User: The target is antibiotic biosynthesis monooxygenase from Luteimonas: MPTSHADARYGLTGTMRATPGNRDAVVALLLRDVAELKPAGCHLYVVGLDPEDADLIRVTEVWDSRQAHRDSLQLPSVRAAIAEAMPMLTGEFTRTEFSAVGGLGLPE

The starting binder is a nanobody, numbered sequentially along its chain: EVQLQASGGGFVQPGGSLRLSCAASGSPISSYDVGWFRQAPGKEREFVSAIMGSETDKSYYADSVKGRFTISRDNSKNTVYLQMNSLRAEDTATYYCAPLELLRFGGEDDYWGQGTQVTVSS

Predicted structure:
């Protein structure tokens, strides 16, 4: 089926750093209630562990739109997860946005 | 876009108190979940406390400050406060405030601002 760039979705990828010993606990919070993201417009939500830096977490997401992603940050479950994770994070974050034009595992 | 400015630091003896202010401009502070962080020289930045925005009264604290620090918000002054009591030498650091949602996928270090210095010493 043809892929149209006019249907590109909002992508973002980034990192966050856990305080020593807390990476697994932060990952558990990031994966809590993830089923709620789909009706909010999320198409991909991947939480990964950096293989060389034991404190670094990588996240890649694809959403219907930038607005859908911003609205999801106001969901009570997401706000709670962020606030609960903060005591276990250093506050060092990175973020890169992209236009998600398609991919295996993403809807047409 | 909200701009947050931390202030109120200073020198204090162990056991003393200080109140830090995080004043907002450009948007109502009540629209943001706001966090305090600190960084001592040669150490990584660490979380101190956070207060959720409107429609909730939940606050969160690092274990090291629970029972000694209190975070609060005064919407009429568009400011979040951090009341720091029973201060210890280990609390010496530059303190920063920032919106929590921007920190999840924050960009460059410059959004942390200047911070405010707290020094606890005899």
């Amino acid at each position: 089926m043809p892929t149209s760039h006019a249907d590109a979705r909002y992508g973002l990828t980034g990192t966050m750093r856990a305080t020593p010993g807390n990476r697994d606990a932060v990952v558990a919070l990031l994966l809590r209630d993830v089923a709620e993201l789909k009706p909010a417009g999320c198409h991909l939500y991947v939480v990964g562990l950096d293989p060389e830096d034991a404190d670094l977490i990588r996240v890649t997401e694809v959403w219907d739109s930038r607005q859908a992603h911003r609205d999801s940050l106001q969901l009570p479950s997401v706000r709670a997860a962020i606030a609960e994770a903060m005591p276990m994070l250093t506050g060092e974050f990175t973020r890169t946005e992209f236009s998600a034009v398609g991919g295996l595992g993403l809807p047409e | 876009e909200v701009q947050l400015q931390a202030s109120g630091g200073g020198f204090v003896q162990p056991g003393g108190s200080l109140r830090l202010s995080c004043a907002a401009s450009g948007s109502p502070i009540s629209s943001y979940d706001v966090g305090w962080f600190r960084q001592a020289p040669g150490k990584e930045r660490e979380f101190v406390s956070a207060i959720m925005g409107s429609e909730t009264d939940k606050s969160y604290y690092a274990d090291s400050v629970k029972g000694r620090f209190t975070i609060s918000r005064d919407n009429s002054k568009n400011t979040v406060y951090l009341q720091m009591n029973s201060l210890r030498a280990e609390d010496t650091a530059t303190y920063y405030c920032a919106p929590l949602e921007l920190l999840r996928f924050g960009g460059e270090d410059d959004y942390w601002g200047q911070g405010t210095q707290v020094t606890v010493s005899s």

Expert: All structures and binding effects here are computed predictions, not measurements.

User: What does D33M/L100I/F105Y do to the binder?

Expert: Binder Asp33 forms a salt bridge with target Arg79, Leu100 rests on target Ile82, Ala83 and Met86, and Phe105 lies against the target's strands. Predicted affinity falls. No reliable pose emerges to explain why, and the start remains the working design.

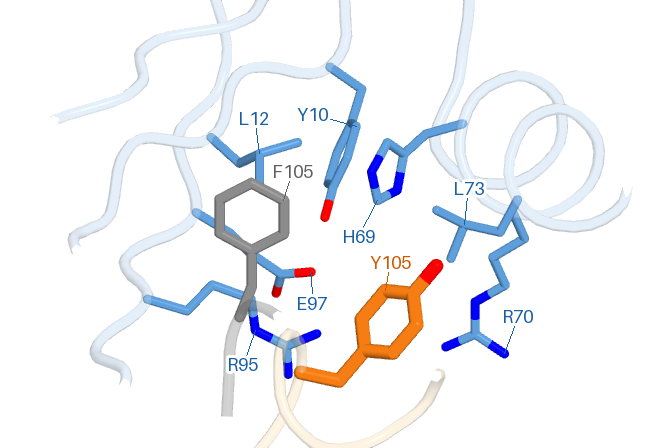
F105Y overlaid on the earlier pose near target Leu12 and Arg95, with the old side chain gray, the new orange and target residues blue. Here and below, any dashes link polar atoms that lie close in one sampled model; only those that persist from model to model count as bonds in the text.

User: And G53E/E101I/G106S?

Expert: Binder Glu101 contacts target Leu73 and hydrogen-bonds to Gln74, while both glycines only graze the target. This candidate is predicted to bind worse and is dropped. Glu53 gains a salt bridge to target Arg79, but Ile101 loses the hydrogen bond and binder Phe105 leaves target Leu12. No single mutation can be blamed.

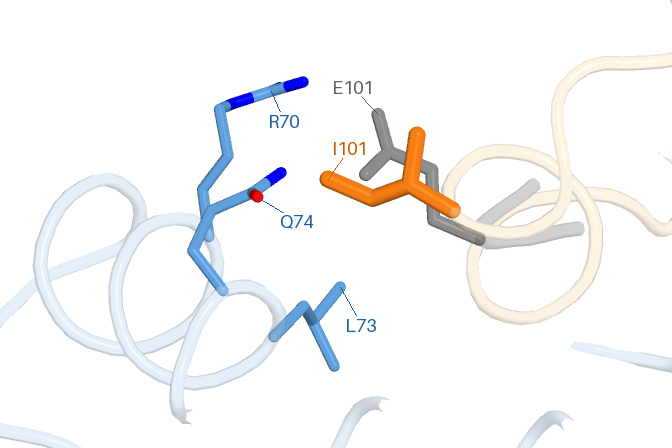
E101I beside target Arg70, Leu73 and Gln74.

User: How does T56R/L103I fare?

Expert: Binder Thr56 brushes target Arg79, and Leu103 sits against target Met86 and Phe93. The pair is predicted to diminish binding, so neither stays. Arg56 finds no lasting partner, and Ile103 only skims target Phe93. Lost packing may contribute.

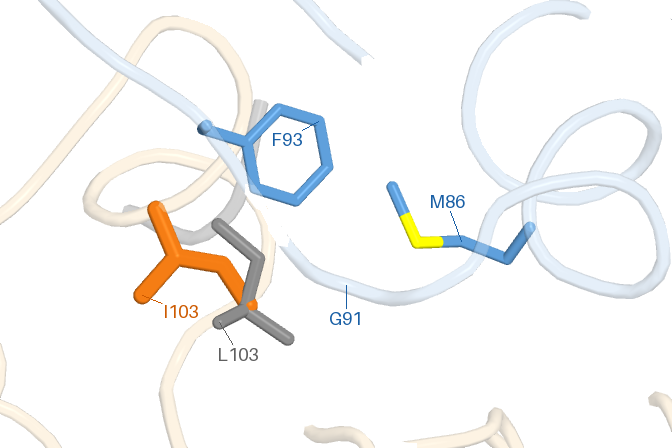
L103I near target Met86 and Phe93.

User: What about S31L/L103V/G107E?

Expert: Binder Ser31 has no stable contact, Leu103 touches target Met86 and Phe93, and Gly107 grazes that same Phe93. Predicted affinity rises, making this the working design. Leu31 stays unengaged, Val103 keeps target Met86, and Glu107 just reaches target Arg95. Binder Arg104 gains target Phe93, while Phe105 shifts toward target His69 and Leu73. The CDR3 loop may settle more favorably, though no mutation is isolated.

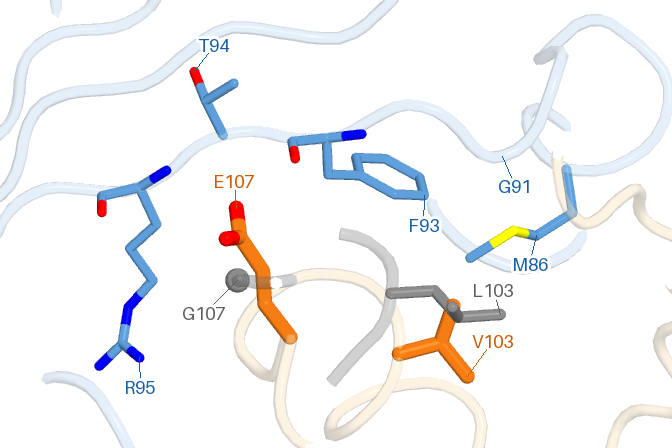
L103V/G107E with target Met86, Phe93 and Arg95.

User: What happens with R104W?

Expert: Binder Arg104, in CDR3, lies against target Met16 and Phe93 and forms a salt bridge with Glu61. Predicted affinity rises sharply, and the mutation joins the working design. Trp104 nestles among target Met16, Leu30, Ile82, Ala85, Met86, Leu89 and Phe93. This hydrophobic pocket between helices and strands probably suits a broad aromatic ring much better than a charge. Binder Glu107 also gains a salt bridge to target Arg70.

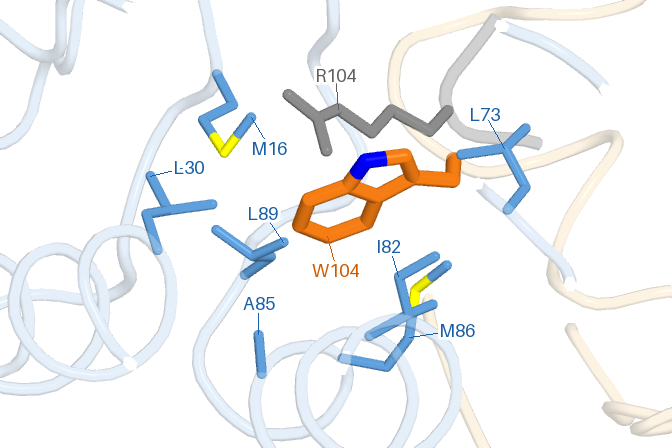
R104W among target Met16, Leu30, Ile82, Ala85, Met86 and Leu89.

User: And next door, F105T?

Expert: Binder Phe105 now covers target Leu12, Gly14, Thr15, Met16 and Val59, with a backbone hydrogen bond to Arg95. Predicted binding is about the same, and Phe105 stays. Thr105 only brushes target Leu73 and Arg95, while binder Phe37 regains contact with target Met86. The ring's packing appears dispensable.

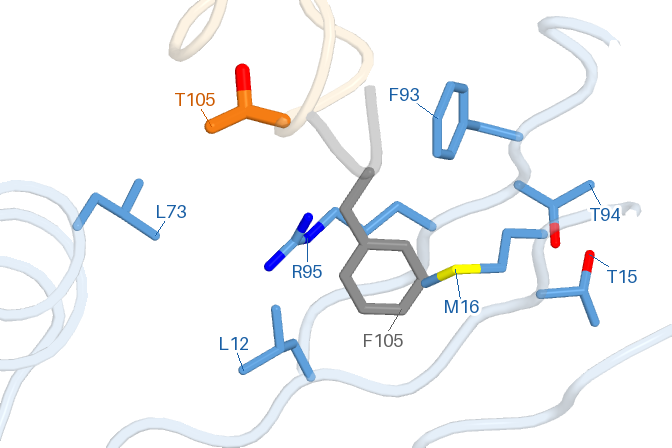
F105T near target Leu12, Met16, Leu73 and Arg95.

User: What comes of V103L/E107P/E108K?

Expert: Binder Val103 touches target Met86. Both glutamates form salt bridges with target Arg70, and Glu107 also pairs with target Arg95. The candidate is predicted to bind far worse and is discarded. Leu103 adds target Phe93, but Pro107 merely rests on target Arg70 and Lys108 has no steady partner. Lost salt bridges and a proline-stiffened loop may act together.

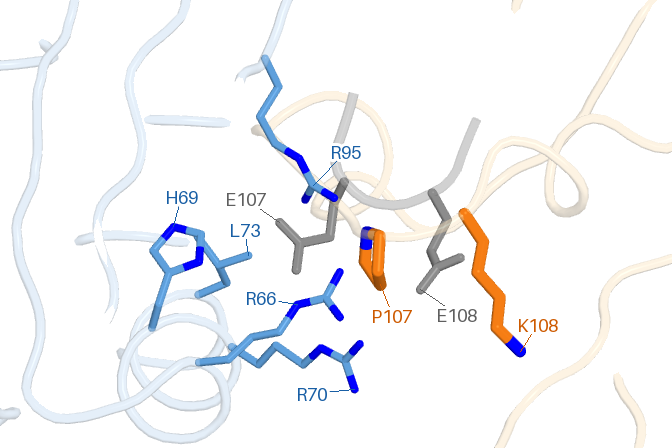
E107P/E108K facing target Arg66, Arg70 and Arg95.

User: How about W104F?

Expert: Binder Trp104 fills the pocket that includes target Ala85. The swap is predicted to diminish binding, so tryptophan remains. Phe104 keeps the other pocket contacts but misses Ala85, suggesting that the smaller ring fills the space less completely.

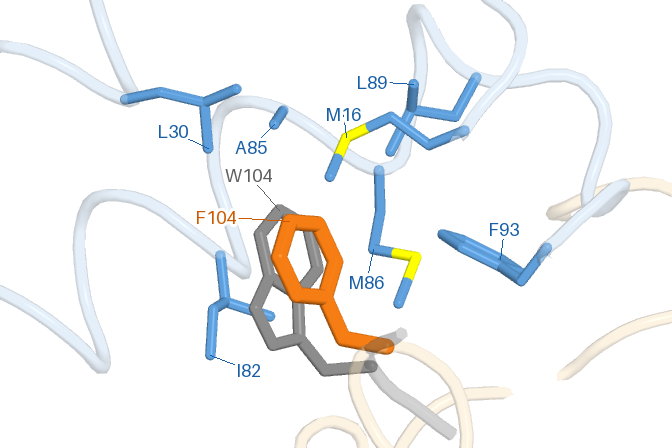
W104F among target Met16, Leu30, Ala85 and Phe93.

User: And V103S/E107D?

Expert: Binder Val103 leans on target Met86, and Glu107 bridges target Arg70 and Arg95. Predicted affinity hardly moves, leaving the working design as it is. Ser103 makes only glancing contact, and the shorter Asp107 keeps just the bridge to target Arg95. Both positions seem to have some latitude.

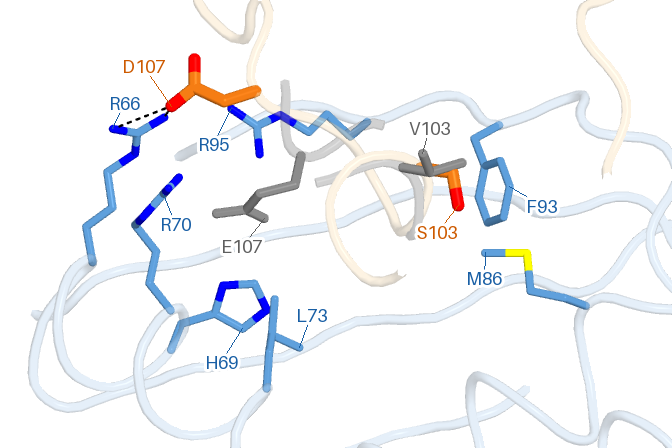
V103S/E107D with target Arg70, Met86 and Arg95.

User: What does F105P do?

Expert: Binder Phe105 lies across the target's strands, its backbone bonded to target Arg95. Predicted affinity falls, and proline is rejected. Pro105 touches target Met16 and Phe93 and lacks that bond. Threonine also gives up the bond and packing without a penalty, so proline's backbone constraint is the likelier cause.

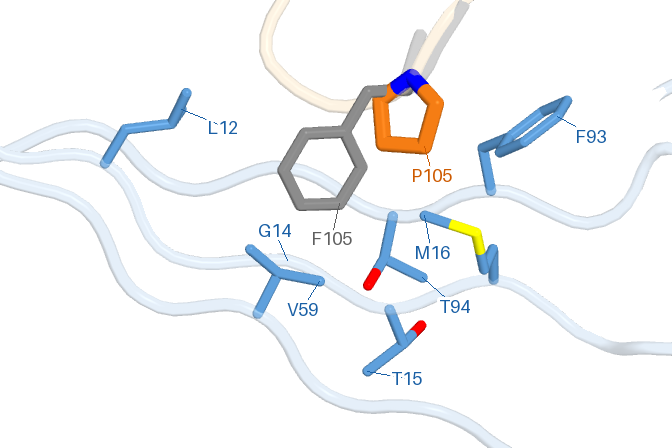
F105P against target Leu12, Met16 and Phe93.

User: What about S54K/L100Y?

Expert: Binder Ser54, in CDR2, has no regular contact, while Leu100 sits on target Ile82 and Ala83. The pair is predicted to diminish binding greatly and is set aside. Lys54 hydrogen-bonds to target Gln74 but approaches the positive Arg79. Tyr100 adds target Met86, as binder Val103 loses it and Trp104 loses target Ala85. Repulsion, crowding or both could be responsible.

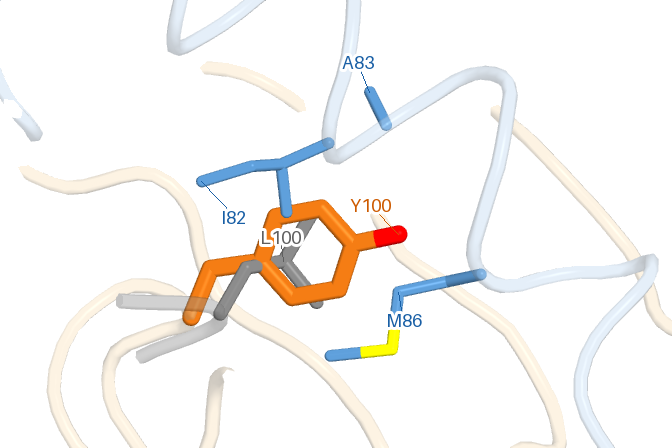
L100Y beside target Ile82, Ala83 and Met86.

User: How does E107R fare?

Expert: Binder Glu107 pairs with target Arg70 and Arg95. Predicted binding is essentially unchanged, and glutamate stays. Arg107 lies along target Arg70, Leu73 and Arg95 despite the like charges, so added packing may offset the lost salt bridges.

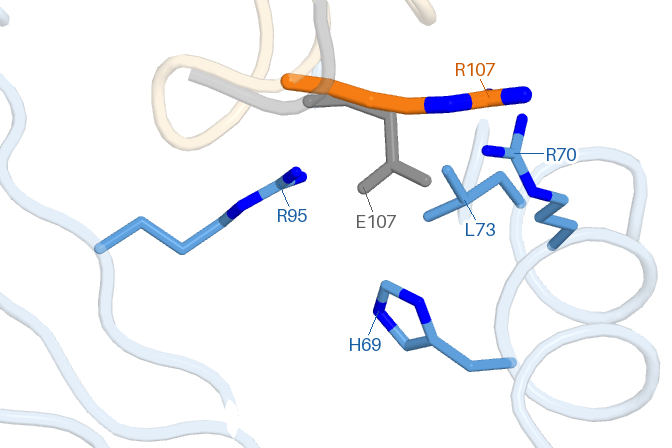
E107R near target Arg70, Leu73 and Arg95.

User: And D33S?

Expert: Binder Asp33, in CDR1, holds a salt bridge to target Arg79. With serine, the nanobody is predicted to bind worse, so aspartate is retained. Ser33 scarcely reaches the arginine. Binder Glu101 pairs with it instead but loses its hydrogen bond to target Gln74, apparently an inadequate substitute.

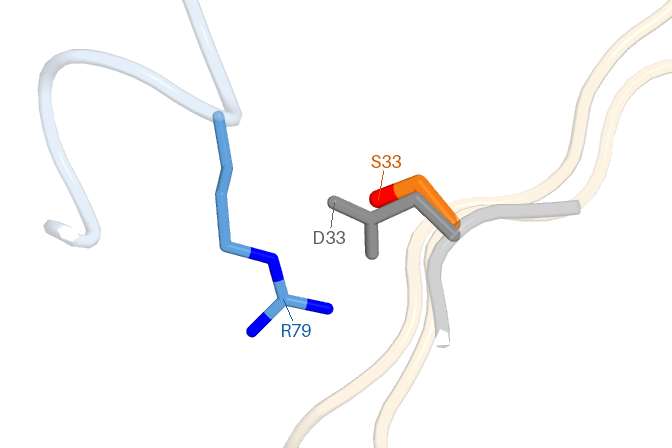
D33S beside target Arg79.

User: What happens with M52T/L100R/G106F?

Expert: Binder Met52 contacts target Arg79 and Ala83, Leu100 contacts target Ile82 and Ala83, and Gly106 skims target Phe93 and Arg95. Predicted affinity falls steeply, and the working design stands. There is no dependable pose to interpret. Placing a charge against the helix's hydrophobic face is one possible cause.

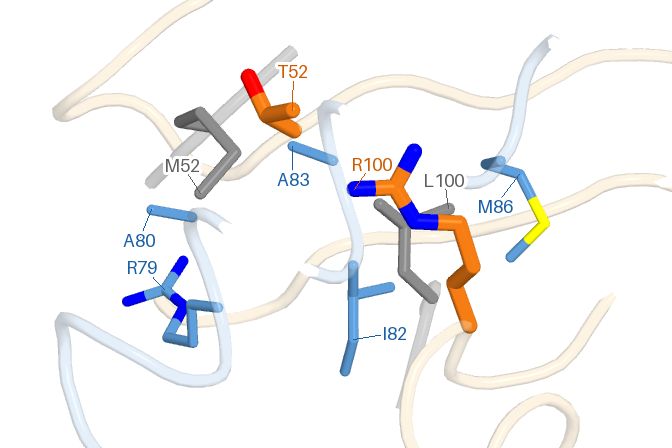
M52T/L100R near target Arg79, Ile82, Ala83 and Met86.

User: How about F105M?

Expert: Binder Phe105 covers the patch around target Leu12 and Met16. Predicted affinity stays about level, so the mutation is not adopted. Met105 keeps the backbone bond to target Arg95 but turns to Leu73, again suggesting that an aromatic ring is optional here.

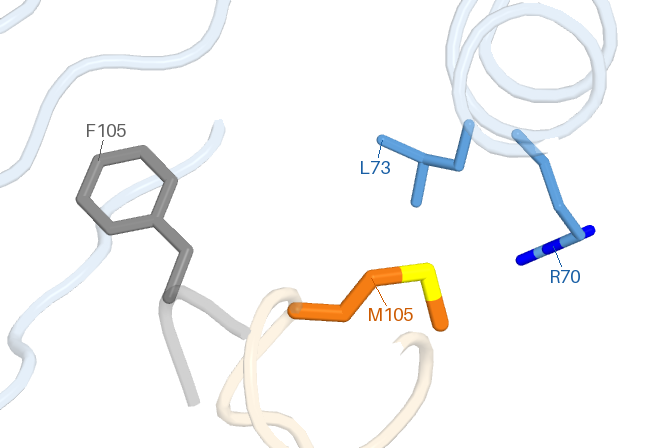
F105M near target Arg70 and Leu73, with the old binder overlaid on the new pose.

User: What comes of E101Q/E108R?

Expert: Binder Glu101 touches target Leu73 and hydrogen-bonds to Gln74, while Glu108 pairs with target Arg70. Together the mutations are predicted to boost binding, and both enter the working design. Gln101 keeps only target Leu73, and Arg108 has no stable partner. Binder Phe37, Glu44 and Glu107 gain contacts with target Met86, Glu92 and Leu73, respectively. With two polar interactions lost, the contacts do not clearly explain the gain.

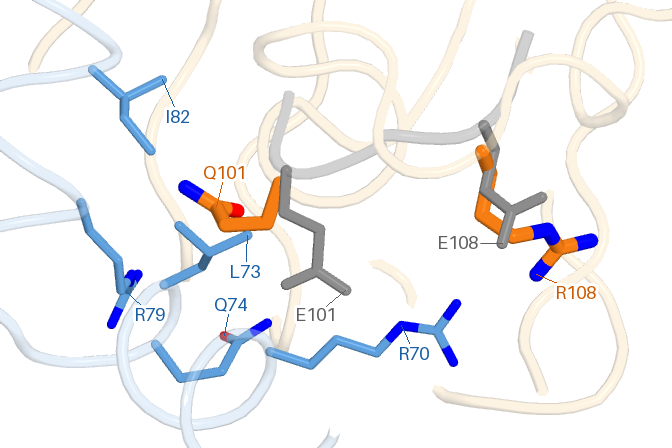
E101Q/E108R with target Arg70, Leu73 and Gln74.

User: And G53R?

Expert: Binder Gly53 lightly touches target Arg79. The candidate is predicted to bind about equally well, and glycine stays. Arg53 hydrogen-bonds to target Gln74 but lies against the like-charged Arg79, effects that may cancel.

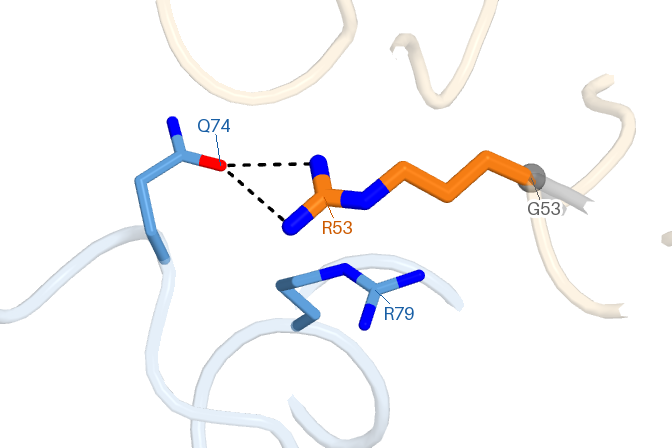
G53R beside target Gln74 and Arg79.

User: Which design is best overall, and what does this target want?

Expert: The best carries S31L/E101Q/L103V/R104W/G107E/E108R and is predicted to bind far better than the start: EVQLQASGGGFVQPGGSLRLSCAASGSPISLYDVGWFRQAPGKEREFVSAIMGSETDKSYYADSVKGRFTISRDNSKNTVYLQMNSLRAEDTATYYCAPLQLVWFGERDDYWGQGTQVTVSS

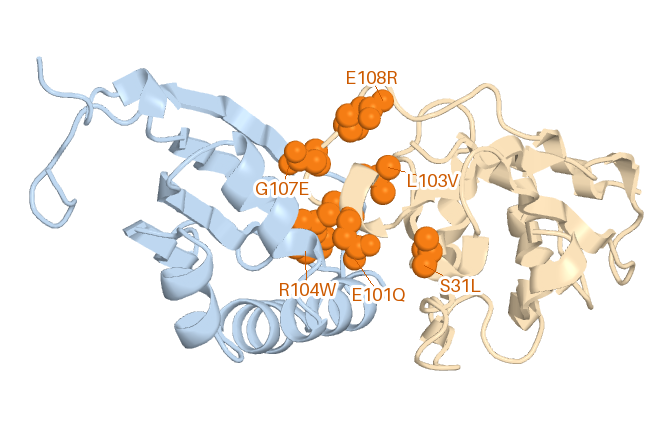
The final complex, with the target pale blue, the binder pale orange and side chains that differ from the start as orange spheres.

Above all, the predictions favor a large aromatic at binder position 104, filling the pocket around target Met16, Leu30 and Ala85, with tryptophan ahead of phenylalanine. They also favor an acidic side chain at binder position 33, facing target Arg79. Binder Phe37, Phe47, Met52, Tyr60 and Leu100 supply largely hydrophobic packing along the target stretch from Arg79 to Pro87, though none is varied alone.

Binder position 105 accepts phenylalanine, methionine or threonine, and position 107 tolerates either charge, so extensive contacts need not make a residue essential. Gln101 and Arg108 are supported only as a pair.

The predictions argue against proline at binder position 105. Less certainly, because the evidence comes from combined mutations, they also disfavor proline at 107, lysine at 54, and bulkier or charged replacements for Leu100.